User: The target is a transcriptional regulator from Burkholderiaceae.

Target sequence: MRSDSTRFRIDPTPRRADGEYMAHARISANRADGSEYDVHMSGDLAGFELREDAIDYAKGWAQQWLHARFG

Starting nanobody, numbered sequentially along the chain: QVQLVESGGGMVQPGGSLRLSCAASGFTFSDAYMSWVRRAPGKGPEWVSTINSGGGYTNYADSVKGRFTISRDNAKNTLYLQMNSLKPEDTALYYCAAFSKSTSQFHWGQGTQVTVSS

Predicted structure:
Amino acid sequence: MRSDSTRFRIDPTPRRADGEYMAHARISANRADGSEYDVHMSGDLAGFELREDAIDYAKGWAQQWLHARFG
Amino acid sequence: QVQLVESGGGMVQPGGSLRLSCAASGFTFSDAYMSWVRRAPGKGPEWVSTINSGGGYTNYADSVKGRFTISRDNAKNTLYLQMNSLKPEDTALYYCAAFSKSTSQFHWGQGTQVTVSS
Repeated sequence: MRSDSTRFRIDPTPRRADGEYMAHARISANRADGSEYDVHMSGDLAGFELREDAIDYAKGWAQQWLHARFG
Repeated sequence: QVQLVESGGGMVQPGGSLRLSCAASGFTFSDAYMSWVRRAPGKGPEWVSTINSGGGYTNYADSVKGRFTISRDNAKNTLYLQMNSLKPEDTALYYCAAFSKSTSQFHWGQGTQVTVSS
């Protein structure tokens, strides 16, 4: 089942602050004409010492956010 | 069944202190990153603090640094938030959140209300 995940893009790139990684998620989608638009910007979610942990957190958060909004 | 039950909220005057607790069950607490998140009236969620599974790493939002302390007791499956020097802008519903790294699952409590007013 790949249909809903291919319509939304999750950008889990952390925001770097003072030697730490802040989990942050940008959720976007494409319009019918192919242009991209932002569906939701999470803001700061949680701070981590490891970049990989911040990324995993942001992905999990965004997936749950999308599930709650669009099923 | 996963449960996160927050307690310790209440009404305090500015400059006061409260200690929040979050009792966890139904998942492996010691594997989870734990966070406090708050919602002020009419606002979206705001991250407050996070602690890693072992307790060796903590981080705080700038708005609470130096005033709030997150801690955990893995033997009791309990998360804490010590809140000192409370301000009216700290008024919010405070949620306990768990993130399991192994399953990539989030769990949320129902929240405990903190009201800071003179």

Every structure here, and every gain, loss or lack of change in binding, is a computational estimate rather than a measurement.

Predict the consequence for target engagement of changing binder tyrosine 57 to asparagine and serine 104 to histidine.

Expert: Engagement is predicted to stay about the same, so the starting design remains the reference. Binder Tyr57 lies against target Glu20, Gly47, Phe48 and Glu49 and hydrogen-bonds to the backbone there, whereas Asn57 only grazes Glu49. His104, like the serine, merely brushes the target's helix. The tyrosine's contacts seem dispensable in this pose.

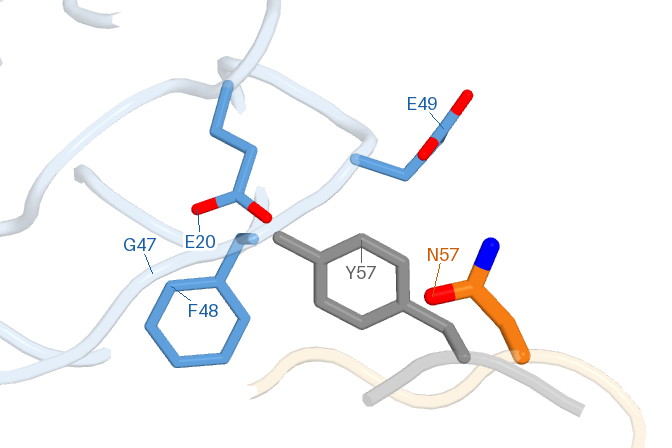
Tyrosine 57 to asparagine, with the old side chain gray, the new one orange, and target Glu20, Gly47, Phe48 and Glu49 blue. Only one of the repeated predictions is pictured each time, with dashes for its possible hydrogen bonds; only those that persist from model to model count as bonds in the text.

User: Tell me whether the phenylalanine 106 to glutamine mutant gains or loses affinity.

Expert: Neither; predicted affinity is about level, and the reference stands. Phe106 rests on target Tyr57, Gly60 and Trp61. Glutamine keeps the aromatic neighbours and hydrogen-bonds to the backbone of target Tyr57, which may offset the lost ring.

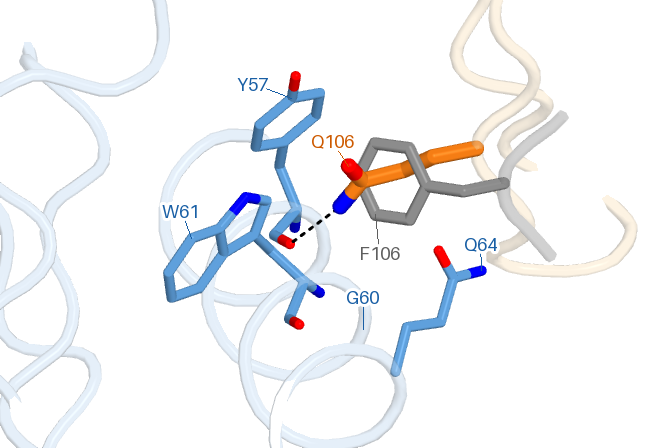
Phenylalanine 106 to glutamine, beside target Tyr57, Gly60, Trp61 and Gln64.

User: What happens to binding if we go with tyrosine 33 to glutamate?

Expert: Predicted binding gets weaker, so the tyrosine stays. Tyr33 touches target Phe48 and hydrogen-bonds to Asp53, while the mutant cannot be placed reliably. Glutamate plausibly sacrifices ring packing and brings a negative charge up to that aspartate.

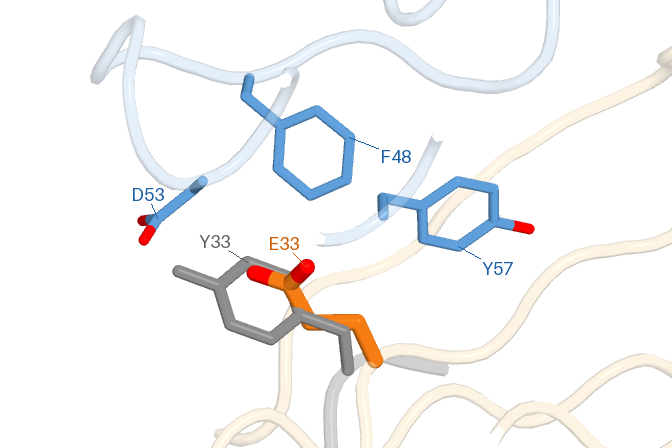
Tyrosine 33 to glutamate, with target Phe48, Asp53 and Tyr57.

User: Will asparagine 59 to valine let the binder engage more strongly?

Expert: No, it is expected to engage about as strongly, and the reference is unchanged. Asn59 hydrogen-bonds to target Glu20 and touches Gly47; valine sits against both without that bond. Binder Tyr57 also loses its bond to the backbone of target Phe48, so neither bond looks essential.

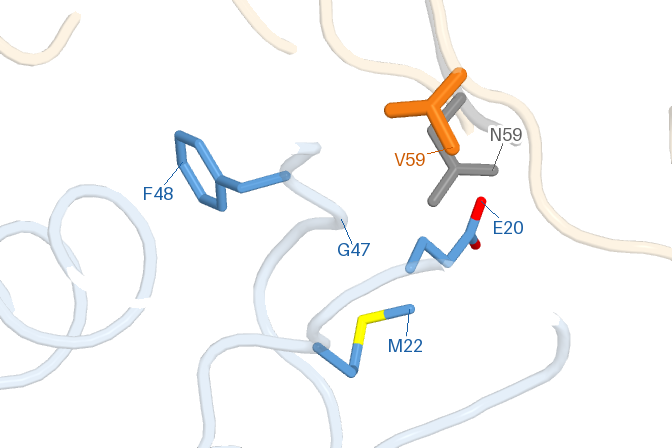
Asparagine 59 to valine, near target Glu20, Met22, Gly47 and Phe48.

User: Quick question: does tyrosine 57 to leucine, with asparagine 59 to serine, make the binder bind better?

Expert: No, computed binding stays about the same, and neither is kept. Leu57 retains only target Gly47, and Ser59 bonds to the backbone of target Leu45 instead of to Glu20. The binder shifts, gaining hydrogen bonds to target Tyr57, Trp65 and Ala68 while leaving Asp53 and Met22, apparently an even trade.

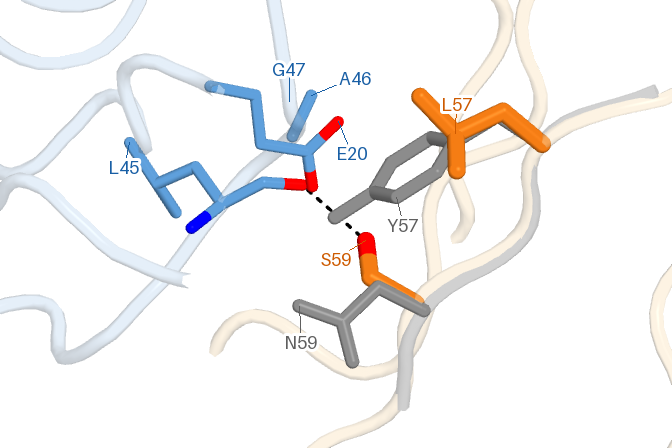
Tyrosine 57 to leucine and asparagine 59 to serine, with the old binder overlaid on the new pose by target Glu20, Leu45, Ala46 and Gly47.

User: Predict the consequence of changing binder serine 35 to glutamate and tyrosine 57 to threonine.

Expert: Little change in engagement is expected, so the reference holds. Ser35 hardly reaches the target, whereas Glu35 hydrogen-bonds to target Tyr57 and Trp61. Thr57 keeps none of the tyrosine's contacts. The binder again shifts to meet target Trp65 and Ala68, and the gains may balance the losses.

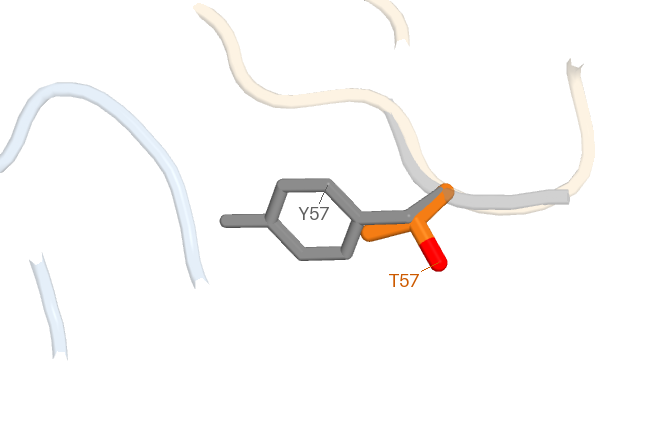
Tyrosine 57 to threonine, with the old binder overlaid on the new pose and no target residue near enough to draw.

User: Does the binder gain or lose affinity with serine 35 to arginine and tyrosine 57 to leucine?

Expert: It loses predicted affinity, and the mutant is dropped. No dependable pose emerges to show its contacts. Leu57 is tolerated alongside Ser59, so suspicion falls on the long, positive arginine near target Ala46 and Tyr57, though it is not tested alone.

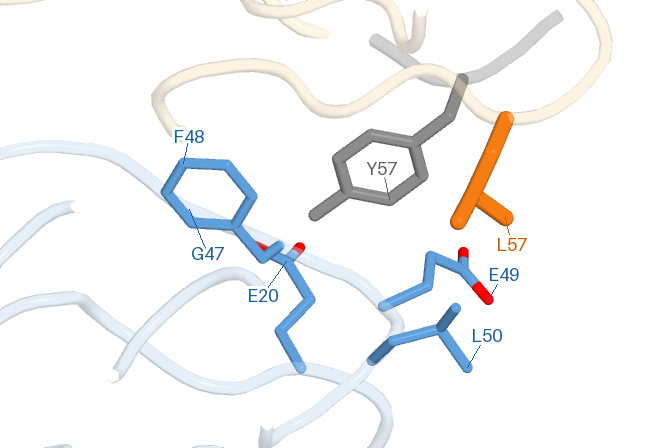
Tyrosine 57 to leucine, with target Glu20, Gly47, Phe48, Glu49 and Leu50.

User: What happens to binding with tyrosine 33 to histidine and asparagine 52 to lysine?

Expert: Predicted binding improves greatly, and this mutant becomes the reference. His33 keeps target Phe48, gives up Asp53 and picks up target Tyr57. Where Asn52 only skims target Glu49, Lys52 lies along Phe48 and hydrogen-bonds to the Gly47 backbone. A compact ring may suit this aromatic patch, while lysine offers both a nonpolar stem and a donor at its tip. Neither can be credited alone.

The pose also moves. Binder Trp47 leaves target Met22, Ala46 and Gly47, binder Ser35 bonds to target Tyr57, and binder Arg39 bonds to the backbone of target Ala68, despite nearing the similarly charged Arg69.

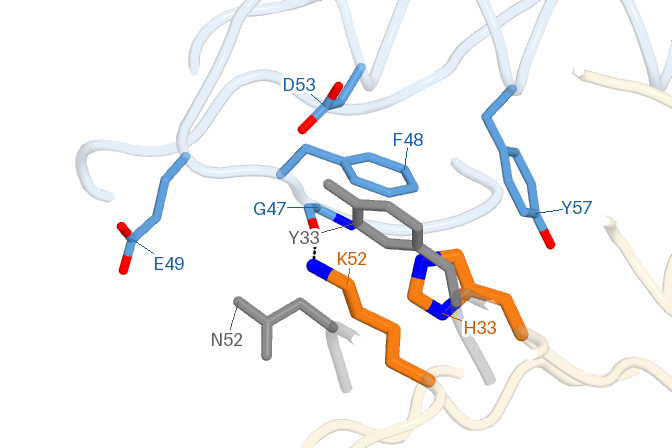
Tyrosine 33 to histidine and asparagine 52 to lysine, among target Gly47, Phe48, Glu49, Asp53 and Tyr57.

User: Will histidine 33 to tryptophan plus lysine 52 to isoleucine give stronger engagement?

Expert: No, modelled engagement is far weaker, and both are discarded. The mutant has no trustworthy pose. Tryptophan may crowd target Phe48 and Tyr57, and isoleucine's side chain cannot bond to target Gly47; either could be responsible.

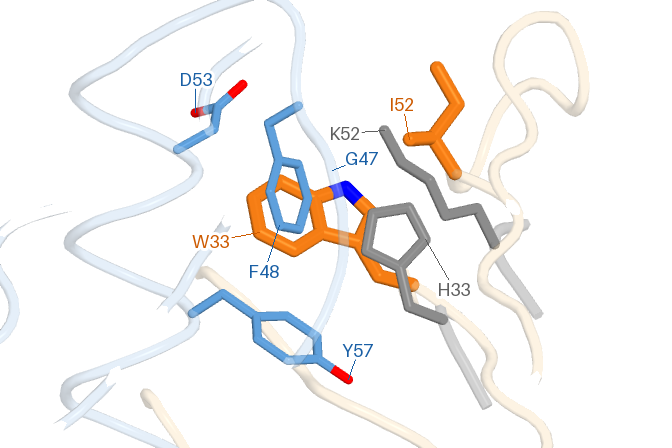
Histidine 33 to tryptophan and lysine 52 to isoleucine, with target Gly47, Phe48, Asp53 and Tyr57.

User: Does histidine 33 to valine, with threonine 50 to valine, make it bind better?

Expert: No, it is predicted to bind much worse, so the reference stays. Val33 reaches target Tyr57 but misses Phe48. Val50 still touches target Ala46 but, lacking threonine's hydroxyl, loses the bond to the Leu45 backbone. Binder Ser35 loses its hydrogen bond, and contacts with target Asp44 go too. A salt bridge from binder Lys101 to target Asp53 evidently cannot compensate.

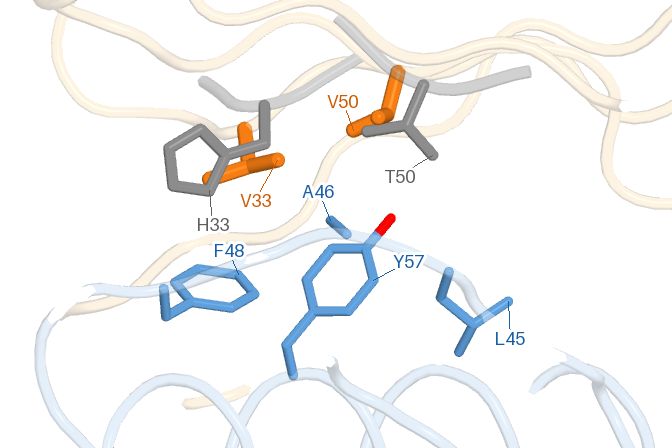
Threonine 50 to valine and histidine 33 to valine, against target Leu45, Ala46, Phe48 and Tyr57.

User: Predict the consequence of aspartate 31 to serine for target engagement.

Expert: Much weaker engagement is predicted, and Asp31 is retained. Neither residue at this CDR1 position makes a lasting target contact. Binder Lys101 gains a salt bridge to target Asp53, and binder Arg39 is no longer close to target Arg69. Both changes look favorable, so the contacts do not explain the loss.

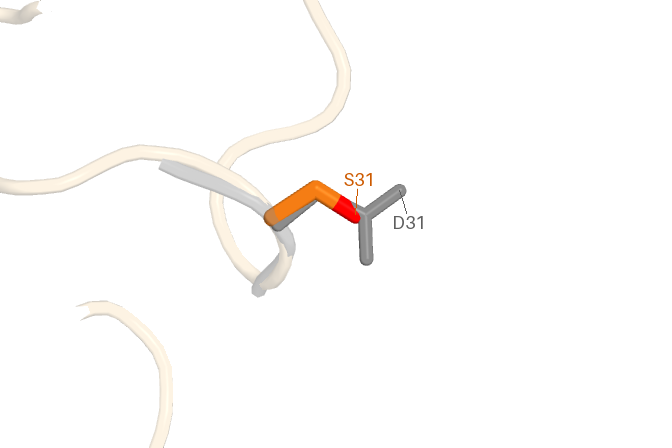
Aspartate 31 to serine, with no target residue close enough to show.

User: Tell me whether the glutamine 105 to leucine mutant gains or loses affinity.

Expert: It gains predicted affinity and becomes the reference, carrying His33 and Lys52 with it. This CDR3 position turns from polar to hydrophobic, but neither side chain touches the target consistently. An effect on the loop's shape is conceivable, though the contacts offer no explanation.

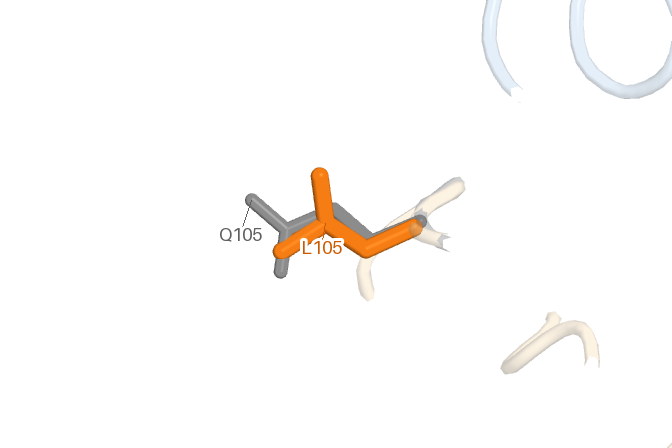
Glutamine 105 to leucine, with no target residue within drawing range.

User: What happens if we go with aspartate 31 to serine on this reference?

Expert: Computed binding again gets much weaker, so Asp31 stays. Neither residue holds a contact with the target. The repeat suggests that aspartate matters indirectly, perhaps through loop conformation or overall charge.

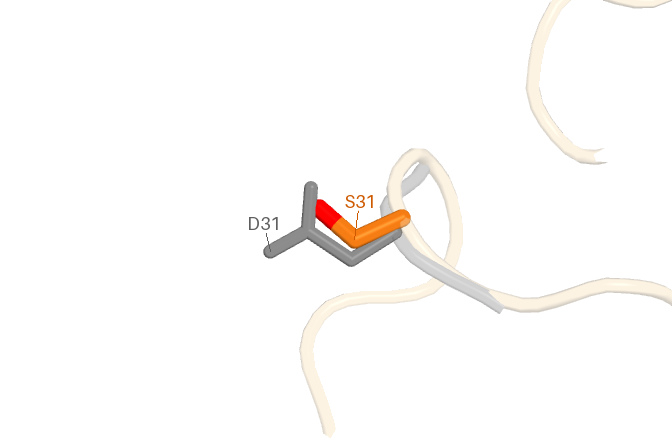
Aspartate 31 to serine in the Leu105 background, with no target residue near enough to draw.

User: Will threonine 50 to tyrosine let the binder engage more strongly?

Expert: No, far less strongly by prediction, and threonine is kept. Thr50 fits against target Ala46 and bonds to the Leu45 backbone, while the mutant's placement is uncertain. A large ring probably lacks room so close to the target's strand.

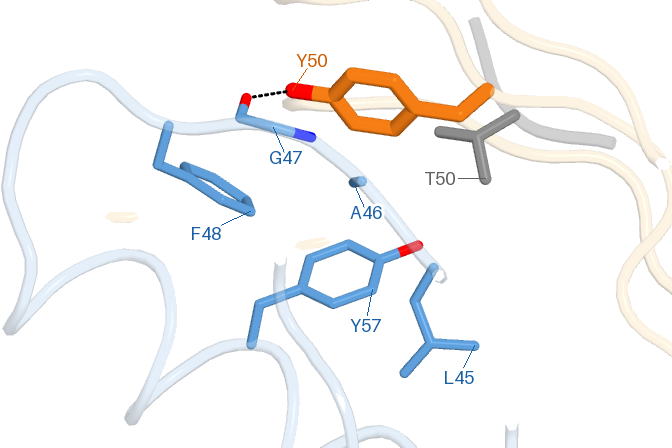
Threonine 50 to tyrosine, beside target Leu45, Ala46, Gly47, Phe48 and Tyr57.

User: Quick question: does the binder do better with lysine 52 to asparagine and tyrosine 57 to histidine?

Expert: No, predicted binding is far worse, and the reference holds. Asn52 loses the lysine's hold on target Gly47 and Phe48. Binder Tyr57 lies on target Ala46 and Gly47 and bonds to the latter's backbone; His57 instead bonds to Glu20 and touches Phe48 and Glu49. The binder shifts, its Trp47 regaining starting contacts as its Arg39 leaves target Ala68. Lys52 may help hold the newer pose, but this pair cannot isolate that.

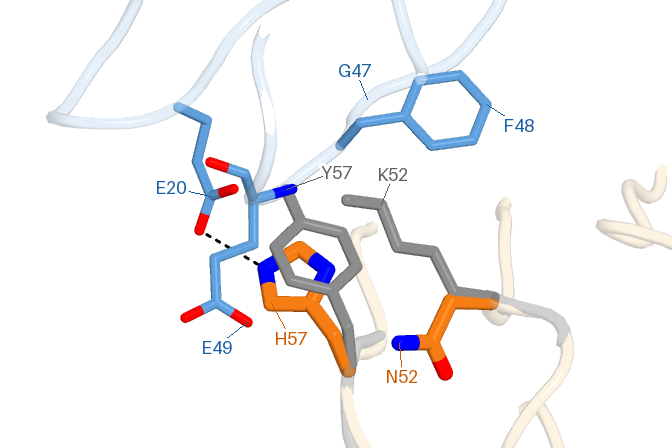
Tyrosine 57 to histidine and lysine 52 to asparagine, with the old binder overlaid on the new pose by target Glu20, Gly47, Phe48 and Glu49.

User: Predict the consequence of changing binder tyrosine 57 to phenylalanine.

Expert: Engagement is expected to fall sharply, so tyrosine stays. Only the hydroxyl is removed, yet no convincing pose remains, which points to the bond with the backbone of target Gly47. The starting design tolerates several replacements here, so the hydroxyl's importance seems to depend on the pose.

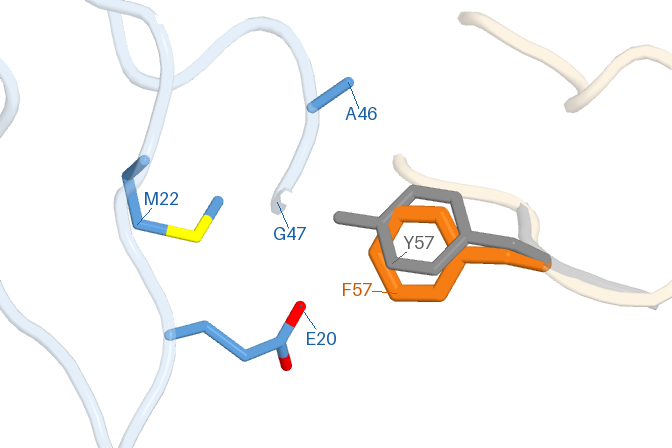
Tyrosine 57 to phenylalanine, overlaid on the reference pose near target Glu20, Met22, Ala46 and Gly47.

User: Tell me whether serine 35 to asparagine with lysine 52 to phenylalanine gains or loses affinity.

Expert: It loses a great deal of predicted affinity and is set aside. Its position on the target is unresolved. Phenylalanine cannot reproduce lysine's side-chain hydrogen bonding near target Gly47, and asparagine may fit poorly where serine bonds to target Tyr57. Their effects cannot be separated.

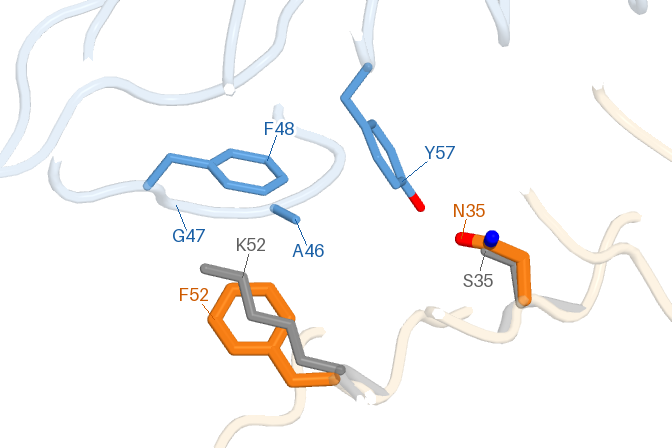
Lysine 52 to phenylalanine and serine 35 to asparagine, overlaid on the reference pose with target Ala46, Gly47, Phe48 and Tyr57.

User: What happens with binder tyrosine 57 to histidine and phenylalanine 99 to histidine?

Expert: Modelled binding gets much weaker, and neither is adopted. Phe99 rests on target Asp56 and Tyr57; His99 keeps the tyrosine contact and hydrogen-bonds to the aspartate. His57, however, loses touch with the target, and binder Asn59 loses its bond to the backbone of target Asp44. Those losses are the likelier cause, though His99 may contribute.

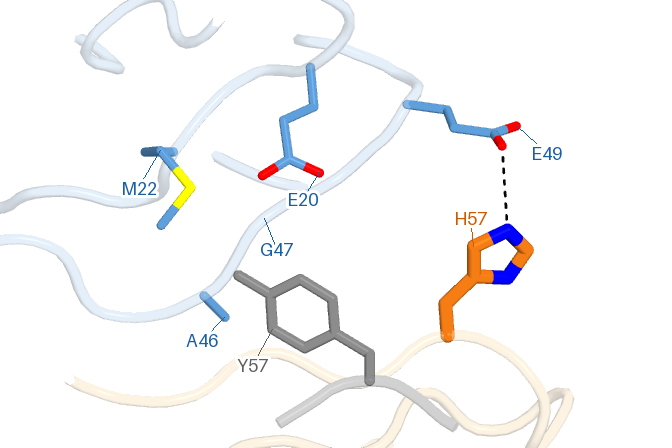
Tyrosine 57 to histidine, with target Glu20, Met22, Ala46, Gly47 and Glu49.

User: Which design comes out best, and what does this target want from a binder?

Expert: The best carries tyrosine 33 to histidine, asparagine 52 to lysine and glutamine 105 to leucine. It is predicted to bind far better than the start, with a confidently modelled interface.

Its sequence is: QVQLVESGGGMVQPGGSLRLSCAASGFTFSDAHMSWVRRAPGKGPEWVSTIKSGGGYTNYADSVKGRFTISRDNAKNTLYLQMNSLKPEDTALYYCAAFSKSTSLFHWGQGTQVTVSS

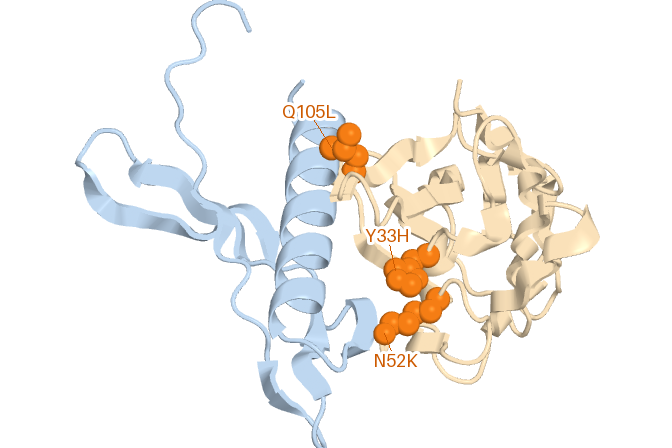
The whole final complex, with the target pale blue, the binder pale orange and the side chains that differ from the start as orange spheres.

The predictions favor a binder that hydrogen-bonds along the target backbone from Asp44 to Gly47. CDR2 does this with Asn59, a small hydroxyl-bearing Thr50, a long donor in Lys52, and Tyr57 with its hydroxyl intact. Beside them, the favored combination has a compact ring, His33, against target Phe48 and Tyr57, with binder Ser35 bonding to that tyrosine.

The target's helix is met largely by aromatic and nonpolar residues: binder Phe99, Phe106, Trp47, Trp108 and Pro45, although glutamine can stand in at 106 in the starting design. Away from direct contact, the predictions prefer binder Asp31 and Leu105 for reasons that remain unclear.

In the binder, they disfavor glutamate at 33, a bulky ring at 50, serine at 31 and, once the newer pose is adopted, replacing Tyr57. Mutants that replace His33 or Lys52, or put arginine or asparagine at 35, also fare worse, though that evidence comes only from paired substitutions. A position that tolerates change in one pose needs checking again after the binder moves.